Fitting an antibody to a ParB/Sulfiredoxin domain

How does an antibody grip a surface where greasy side chains, exposed backbone and opposite charges lie side by side? This site on a ParB/Sulfiredoxin domain-containing protein from Bacillota poses that problem, since any polar group stripped of water needs a new partner. All structures and effects described here are computed predictions, judged at the interface, rather than measurements.

Target sequence: MRVQQVDIEEIIFIKKDYRKSMYESIKRIGLSFPIKVVIEDGKYYCQDGHKRLSAIMDMKEEEIYFKRRKINIIVMNNGNSRSNDCWRSKNMH

Starting antibody variable domains: VH: EVQLVQSGAEVKKPGSSVKVSCKASGYTFTDYYISWVRQAPGQGLEWMGVISPKYGVTNYAQKFQGRVTITADESTSTAYMELSSLRSEDTAVYYCARSPRRSASILEYWGQGTLVTVSS VL: NFMLTQPHSVSESPGKTVTISCTRSSGSIGDDFVQWYQQRPGSAPTTVIYEDSKRFSGVPDRFSGSIDSSSNSASLTISGLKTEDEADYYCQSDDDISDDVVFGGGTKLTVL

Folding the sequences together gives this model.
Amino acid sequence: MRVQQVDIEEIIFIKKDYRKSMYESIKRIGLSFPIKVVIEDGKYYCQDGHKRLSAIMDMKEEEIYFKRRKINIIVMNNGNSRSNDCWRSKNMH
Amino acid sequence: EVQLVQSGAEVKKPGSSVKVSCKASGYTFTDYYISWVRQAPGQGLEWMGVISPKYGVTNYAQKFQGRVTITADESTSTAYMELSSLRSEDTAVYYCARSPRRSASILEYWGQGTLVTVSS
Amino acid sequence: NFMLTQPHSVSESPGKTVTISCTRSSGSIGDDFVQWYQQRPGSAPTTVIYEDSKRFSGVPDRFSGSIDSSSNSASLTISGLKTEDEADYYCQSDDDISDDVVFGGGTKLTVL
């Protein structure tokens, strides 16, 4: 399992509600564990961690954002799969 | 006026797949999420997943991971939900719903529902 | 995932007030927004309350939502009950761990 770092702007994710305590924790100490993604057509698609990414994106106007925008990710085994991956969806028809 | 119009009822055999459509109108399709929820006869609501039509990113319920595929076609303003390896317990009414861009956790407007019956 | 527990049924007379509870099994009810949906027999759900207490468009102000931290629950309150309020009601929130949307089991409201 490999951990690599990407800018949050490179990750496509679903905006979710998150706890205020999660926001404050991530602001103070960052992510405790990496965001799971798959790669499709050269883009990073969030598979797990939508709430945490939502919290970080809302830090955009804060000084800490410059540091928090660097996201540790784990690329899932099926991240390089073609469009017919039955448990990963495509963004097109 | 916001509308979500779903495809008609389907009867399927176990082991097959079904693809339900959800055509949106009355708003800018790519500005909102589309969520899918099902309801077995006499049962409660069960969330299946959500898609961002603009970006194609999805979030699937853990229960359906590996069997569900949610897609969207911007040119026709239509979202689709495909469920594979159907079993009798997949008999349900399937709903699409629009979620606001600020939060996919909120289901605002609902389609009329599509009955999918899985039987031998 | 946490569970949202609702009573299976509640009943009350027209003109009265009913409260439908929604108790969260783990974590704090106040940490994630709660939505409420109404489903009349044979119909699709419609949205009543979002973000704990905000009424969706067209919903009468006799519908209200609230959070009670001490009982770790959300409540939907319907005052001035009308026969048209007879429906199933579902609460809904998110699971922080799985990112899943979680619904309560539903409550059948009978207006007698």
């Amino acid at each position: 399992m490999r951990v690599q770092q990407v800018d949050i702007e490179e990750i496509i994710f679903i905006k979710k509600d998150y706890r205020k305590s999660m926001y404050e924790s991530i602001k103070r100490i960052g992510l405790s564990f990496p965001i799971k993604v798959v790669i499709e057509d050269g883009k990073y698609y969030c598979q797990d961690g939508h709430k945490r990414l939502s919290a970080i994106m809302d830090m955009k106007e804060e000084e800490i954002y410059f540091k928090r925008r660097k996201i540790n990710i784990i690329v899932m085994n099926n991240g390089n799969s073609r469009s017919n991956d039955c448990w990963r969806s495509k963004n097109m028809h | 006026e916001v509308q979500l119009v779903q495809s008609g009822a389907e009867v399927k055999k176990p082991g097959s797949s079904v693809k339900v459509s959800c055509k949106a109108s009355g708003y800018t399709f790519t500005d909102y999420y589309i969520s899918w929820v099902r309801q077995a006869p006499g049962q409660g609501l069960e969330w299946m997943g959500v898609i961002s039509p603009k970006y194609g990113v999805t979030n699937y319920a853990q229960k359906f991971q590996g069997r569900v595929t949610i897609t969207a076609d911007e040119s026709t303003s239509t979202a689709y939900m495909e469920l594979s390896s159907l079993r009798s317990e997949d008999t349900a009414v399937y709903y699409c719903a629009r979620s606001p861009r600020r939060s996919a956790s909120i289901l605002e407007y609902w389609g009329q529902g599509t009955l999918v019956t899985v039987s031998s | 995932n946490f569970m949202l527990t609702q009573p299976h049924s509640v009943s009350e007379s027209p003109g009265k007030t009913v409260t439908i509870s929604c108790t969260r099994s783990s974590g704090s009810i106040g940490d994630d927004f709660v939505q409420w949906y109404q489903q009349r027999p044979g119909s699709a759900p419609t949205t009543v309350i979002y973000e704990d207490s905000k009424r969706f468009s067209g919903v009468p102000d006799r519908f209200s939502g609230s959070i009670d931290s001490s009982s770790n629950s959300a409540s939907l309150t319907i005052s001035g009950l009308k026969t048209e309020d007879e429906a199933d009601y579902y609460c809904q929130s998110d699971d922080d761990i799985s990112d899943d949307v979680v619904f309560g089991g539903g409550t059948k409201l009978t207006v007698l």

Numbering runs sequentially along each chain, without an antibody numbering scheme. Antibody residues are marked heavy-chain or light-chain, and unmarked residues are the target's. Each variant is built on the reference, the best design so far, and compared with it.

In the computational model, do heavy-chain Y33L and N59H tighten or loosen the complex?

Result: They loosen it greatly. In the reference, heavy-chain Y33 lies against target I14 and K15 and hydrogen-bonds to the K15 backbone, while heavy-chain N59 bonds to K16 and touches H50. The variant has no reliable placement, so neither replacement can be singled out.

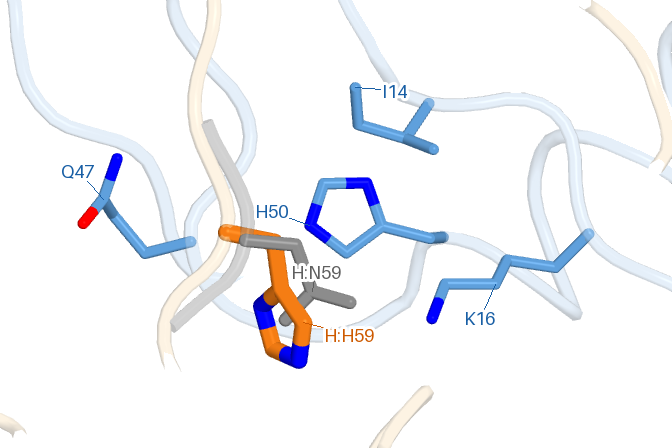
Heavy-chain N59H laid onto the earlier pose near target I14, K16, Q47 and H50, with the old side chain gray, the new orange and the target blue. The close-ups each come from a single predicted structure, whose polar contacts are dashed; only those that persist from model to model count as bonds in the text.

Is the variant with heavy-chain T58K and R102K and light-chain D95E worth pursuing?

Result: Not for binding, which is predicted to stay about the same. All three original residues only graze the target, and their replacements do little more. The pose shifts, and K16 trades its hydrogen bond with heavy-chain N59 for one with heavy-chain S105. Gains and losses may cancel.

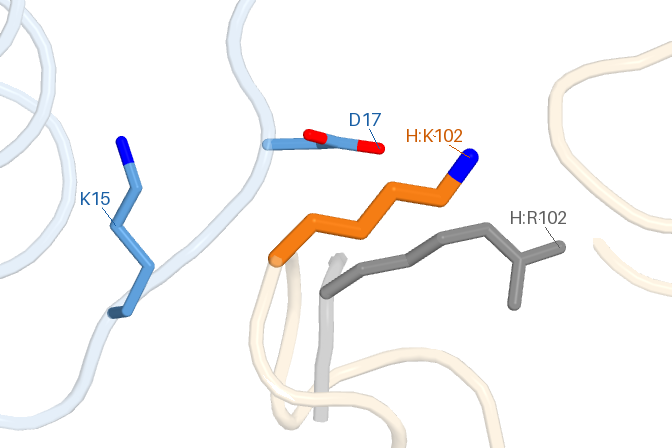
Heavy-chain R102K near target K15 and D17.

If the budget covers only variants that improve binding, does heavy-chain S105N qualify?

Result: It qualifies; predicted binding goes up. This CDR-H3 serine only brushes K16 and D17, whereas asparagine, in a shifted pose, hydrogen-bonds to both and rests against K16. Its longer side chain can both donate and accept hydrogen bonds, which probably suits these opposite charges. This variant becomes the reference.

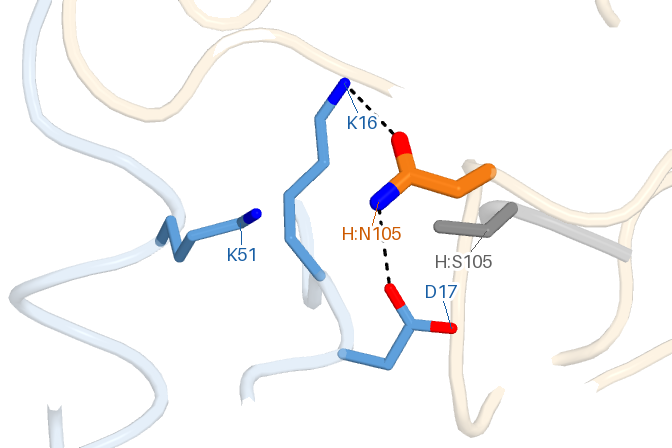
Heavy-chain S105N near target K16, D17 and K51.

Is heavy-chain S103F with light-chain D94T and D96T harmful or helpful?

Result: Harmful, the model suggests. Phenylalanine still touches K16 and D17 but lacks serine's hydrogen bonds to D17. Both light-chain aspartates form salt bridges with K51, which neutral threonines cannot keep. Either loss could explain the decline.

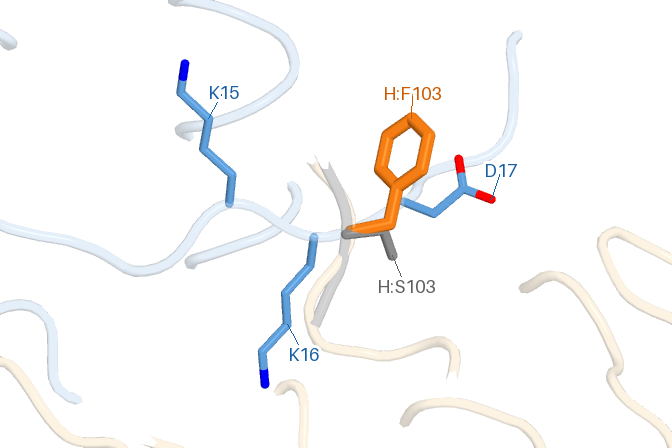
Heavy-chain S103F near target K15, K16 and D17.

Would heavy-chain S103L with light-chain D94E and D99N be preferred over the reference?

Result: No, the reference is predicted to bind far better. There, heavy-chain S103 bonds to D17, light-chain D94 pairs with K51, and light-chain D99 bonds to the backbone of G49, H50 and K51. Disturbing these polar contacts together may be too much, but the variant yields no dependable structure to inspect.

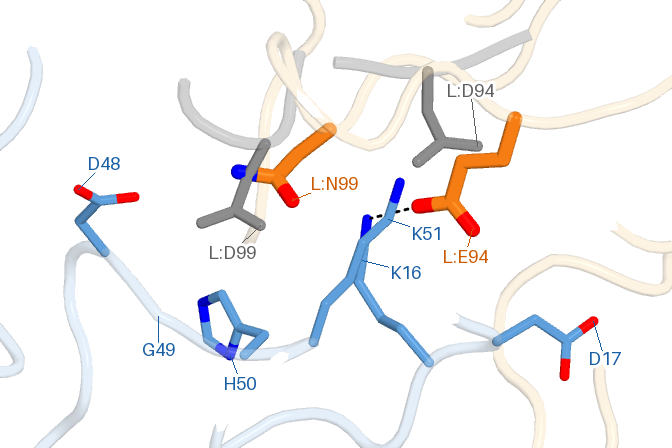
Light-chain D99N and D94E near target K16, D17, D48, G49, H50 and K51.

In the model, do heavy-chain Y55L and N59S with light-chain I97K tighten or loosen the complex?

Result: They loosen it. In CDR-H2, leucine loses tyrosine's contact with I12, and serine loses asparagine's contacts with K16 and H50, plausibly because both are shorter. The light-chain lysine finds no lasting partner. As the pose moves, heavy-chain N105 also loses its hydrogen bonds.

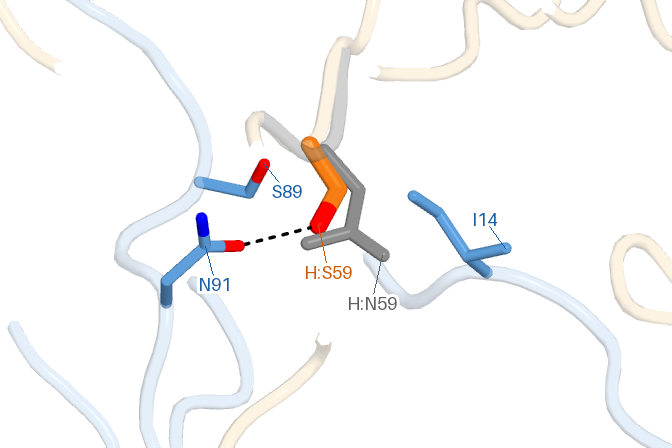
Heavy-chain N59S near target I14, S89 and N91, with the old binder laid onto the new pose.

Is the variant with heavy-chain R102S and light-chain F33Y and K54N worth pursuing?

Result: Yes, it is predicted to bind better. The CDR-L1 tyrosine keeps phenylalanine's contacts with D17 and R19 and adds Y18, while light-chain E51 now touches D17. A ring bearing a hydroxyl may suit this polar loop. The other two positions have little or no target contact before or after, though their share of the gain is unknown. All three replacements enter the reference.

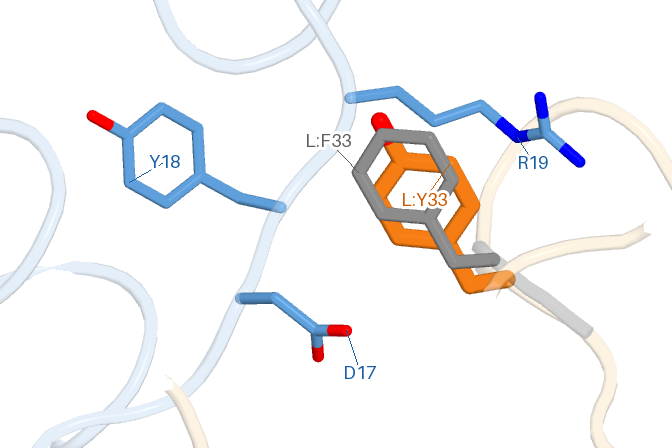
Light-chain F33Y near target D17, Y18 and R19.

On a budget reserved for better binders, does heavy-chain N59F qualify?

Result: It doesn't; predicted binding falls sharply. Phenylalanine reaches F13, I14 and H50 but gives up the hydrogen bond to K16. The pose shifts, pulling heavy-chain Y55 off I12 and heavy-chain V57 off F13 and I14. The ring seems to gain its contacts at its neighbors' expense.

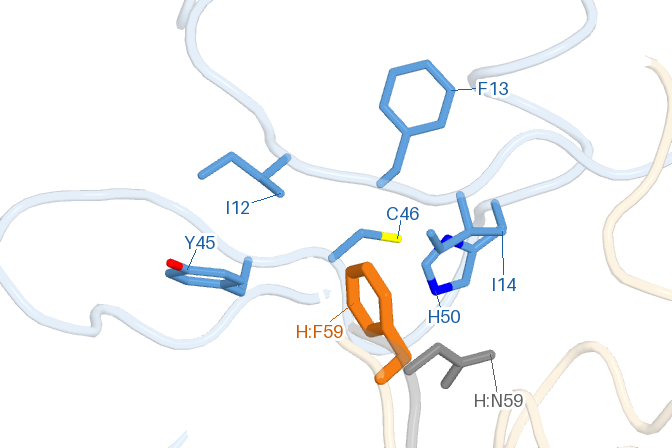
Heavy-chain N59F near target I12, F13, I14 and H50, with the old binder laid onto the new pose.

Is light-chain D96N harmful or helpful?

Result: Neither, apparently, in the model. Asparagine stays against M22 and K51 but loses the salt bridge, while the light-chain I29 backbone gains a bond to R19. This charge seems dispensable, perhaps because K51 has other acidic partners.

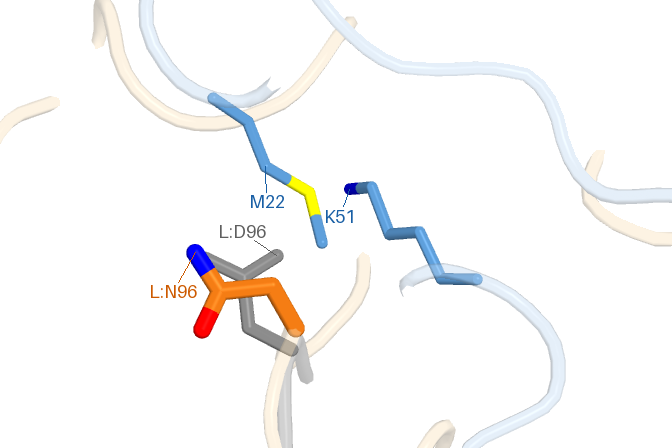
Light-chain D96N near target M22 and K51.

Would heavy-chain A104D with light-chain G30W and E51N be preferred over the reference?

Result: No, predicted binding strongly favors the reference. There, heavy-chain A104 and light-chain G30 bond through their backbones to K15 and R19 respectively, and light-chain E51 touches D17. Larger side chains might obstruct those close backbone approaches, but without a trustworthy pose the cause stays open.

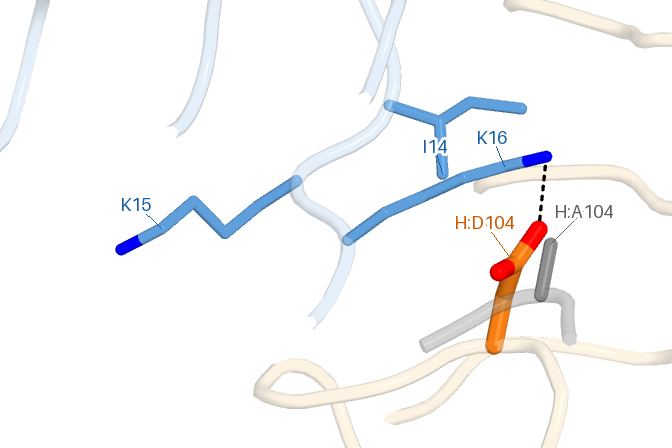
Heavy-chain A104D near target I14, K15 and K16.

Does heavy-chain R101K tighten or loosen the modelled complex?

Result: Neither; it is essentially unchanged. Arginine and lysine both merely skim K15, so the replacement preserves the charge at a position that offers little contact.

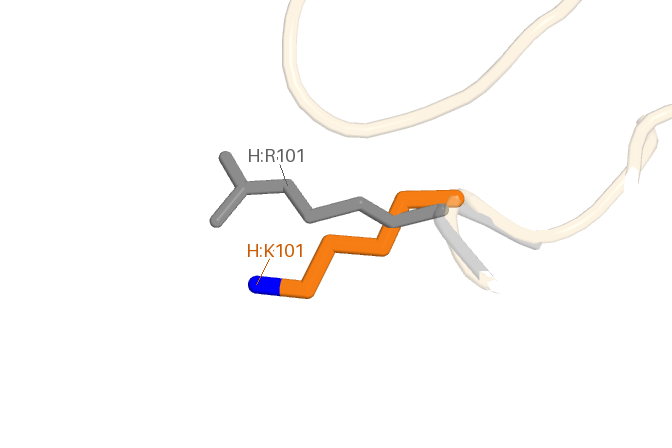
Heavy-chain R101K, with no target residue close enough to draw.

Is light-chain D99H worth pursuing for binding?

Result: No, it is predicted to bind far worse. This CDR-L3 aspartate hydrogen-bonds to the backbone of G49, H50 and K51, at the start of a helix, where free NH groups typically welcome a carboxylate. Bulkier histidine makes none of these bonds. The pose shifts, and heavy-chain S103 no longer nestles against K16 and D17. A new salt bridge from light-chain D94 to K16 evidently cannot compensate.

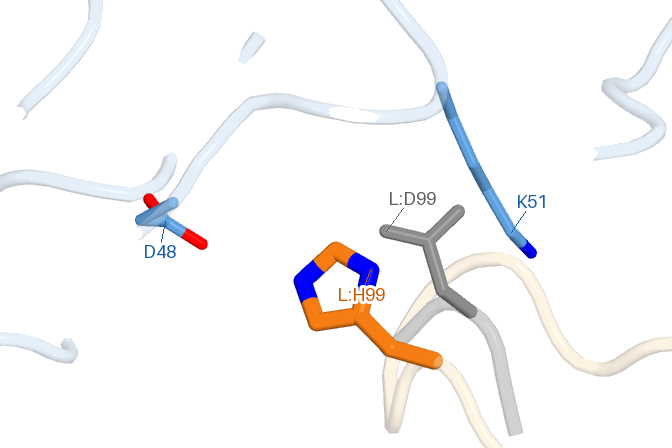
Light-chain D99H near target D48 and K51, with the old binder laid onto the new pose.

If only gains in binding earn funding, does heavy-chain Y33M with V57W qualify?

Result: It doesn't; predicted binding drops steeply, and no credible pose emerges. Methionine cannot reproduce tyrosine's hydrogen bond to the K15 backbone. Heavy-chain V57 already fits against I12, F13, I14 and Y45, where tryptophan may be too large. Either replacement could be responsible.

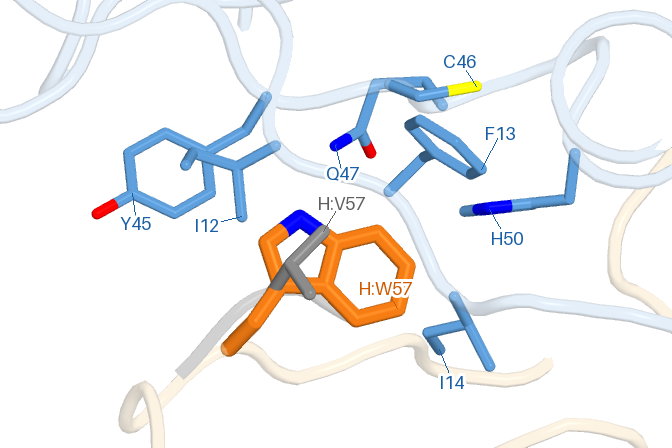
Heavy-chain V57W near target I12, F13, I14 and Y45.

Are light-chain D95E and S98T together harmful or helpful?

Result: Helpful, according to the prediction. Neither acid has a lasting target contact, and threonine, like serine, only grazes D48, so direct contacts do not explain the gain. The loop may settle differently: the light-chain I97 backbone gains a bond to R52, and light-chain D99 escapes the like charge of D48. Both replacements enter the reference.

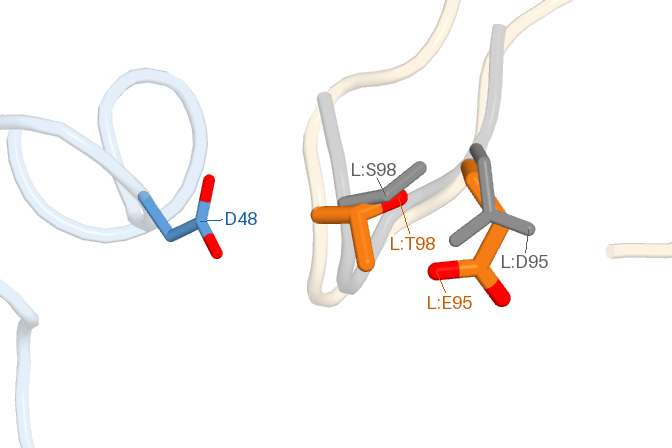
Light-chain S98T and D95E with target D48.

Would heavy-chain N59I and N105P with light-chain I29L be preferred over the reference?

Result: No, the reference is expected to bind far better. Isoleucine touches I14, K16 and H50 but loses the hydrogen bond to K16, proline loses the bond to D17, and leucine gives up a faint contact with R19. In the shifted pose, heavy-chain V57 leaves F13 and Y45. Removing both amides is a plausible cause, though it is not isolated.

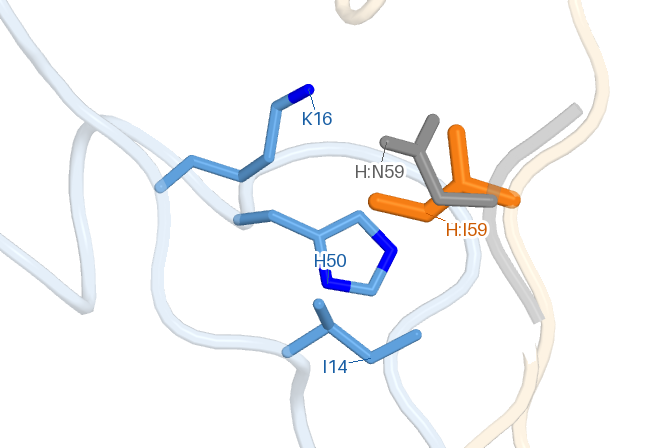
Heavy-chain N59I near target I14, K16 and H50, with the old binder laid onto the new pose.

The best design overall carries heavy-chain R102S and S105N and light-chain F33Y, K54N, D95E and S98T. It is predicted to bind far better than the starting antibody, with a confidently modelled interface.

Final sequences: VH: EVQLVQSGAEVKKPGSSVKVSCKASGYTFTDYYISWVRQAPGQGLEWMGVISPKYGVTNYAQKFQGRVTITADESTSTAYMELSSLRSEDTAVYYCARSPRSSANILEYWGQGTLVTVSS VL: NFMLTQPHSVSESPGKTVTISCTRSSGSIGDDYVQWYQQRPGSAPTTVIYEDSNRFSGVPDRFSGSIDSSSNSASLTISGLKTEDEADYYCQSDEDITDDVVFGGGTKLTVL

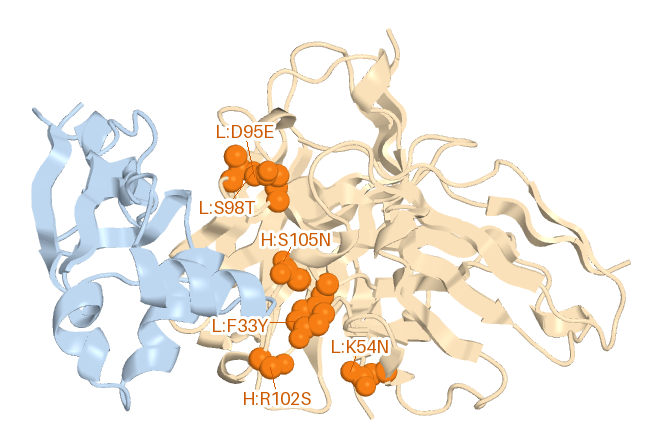
The final complex, with the target pale blue, the binder pale orange and side chains that differ from the start as orange spheres.

The predictions favor a binder that covers the target's I12 to I14 stretch with heavy-chain Y33, Y55 and compact V57, then meets K16 and D17 with small hydrogen-bonding side chains at heavy-chain N59, S103 and N105. They favor light-chain Y33 along D17 to R19, light-chain D99 against the G49 to K51 backbone, and light-chain acids such as D32 and D94 around K51, although light-chain D96 can lose its charge. Single replacements give the clearest support to heavy-chain N59 and N105 and light-chain D99; the rest is inferred from contacts and combined replacements.

The predictions disfavor trading these polar side chains for greasy or bulky ones, even when that adds contacts. Less certainly, they also argue against enlarging heavy-chain V57, heavy-chain A104 or light-chain G30, where a small residue appears to let the antibody come close.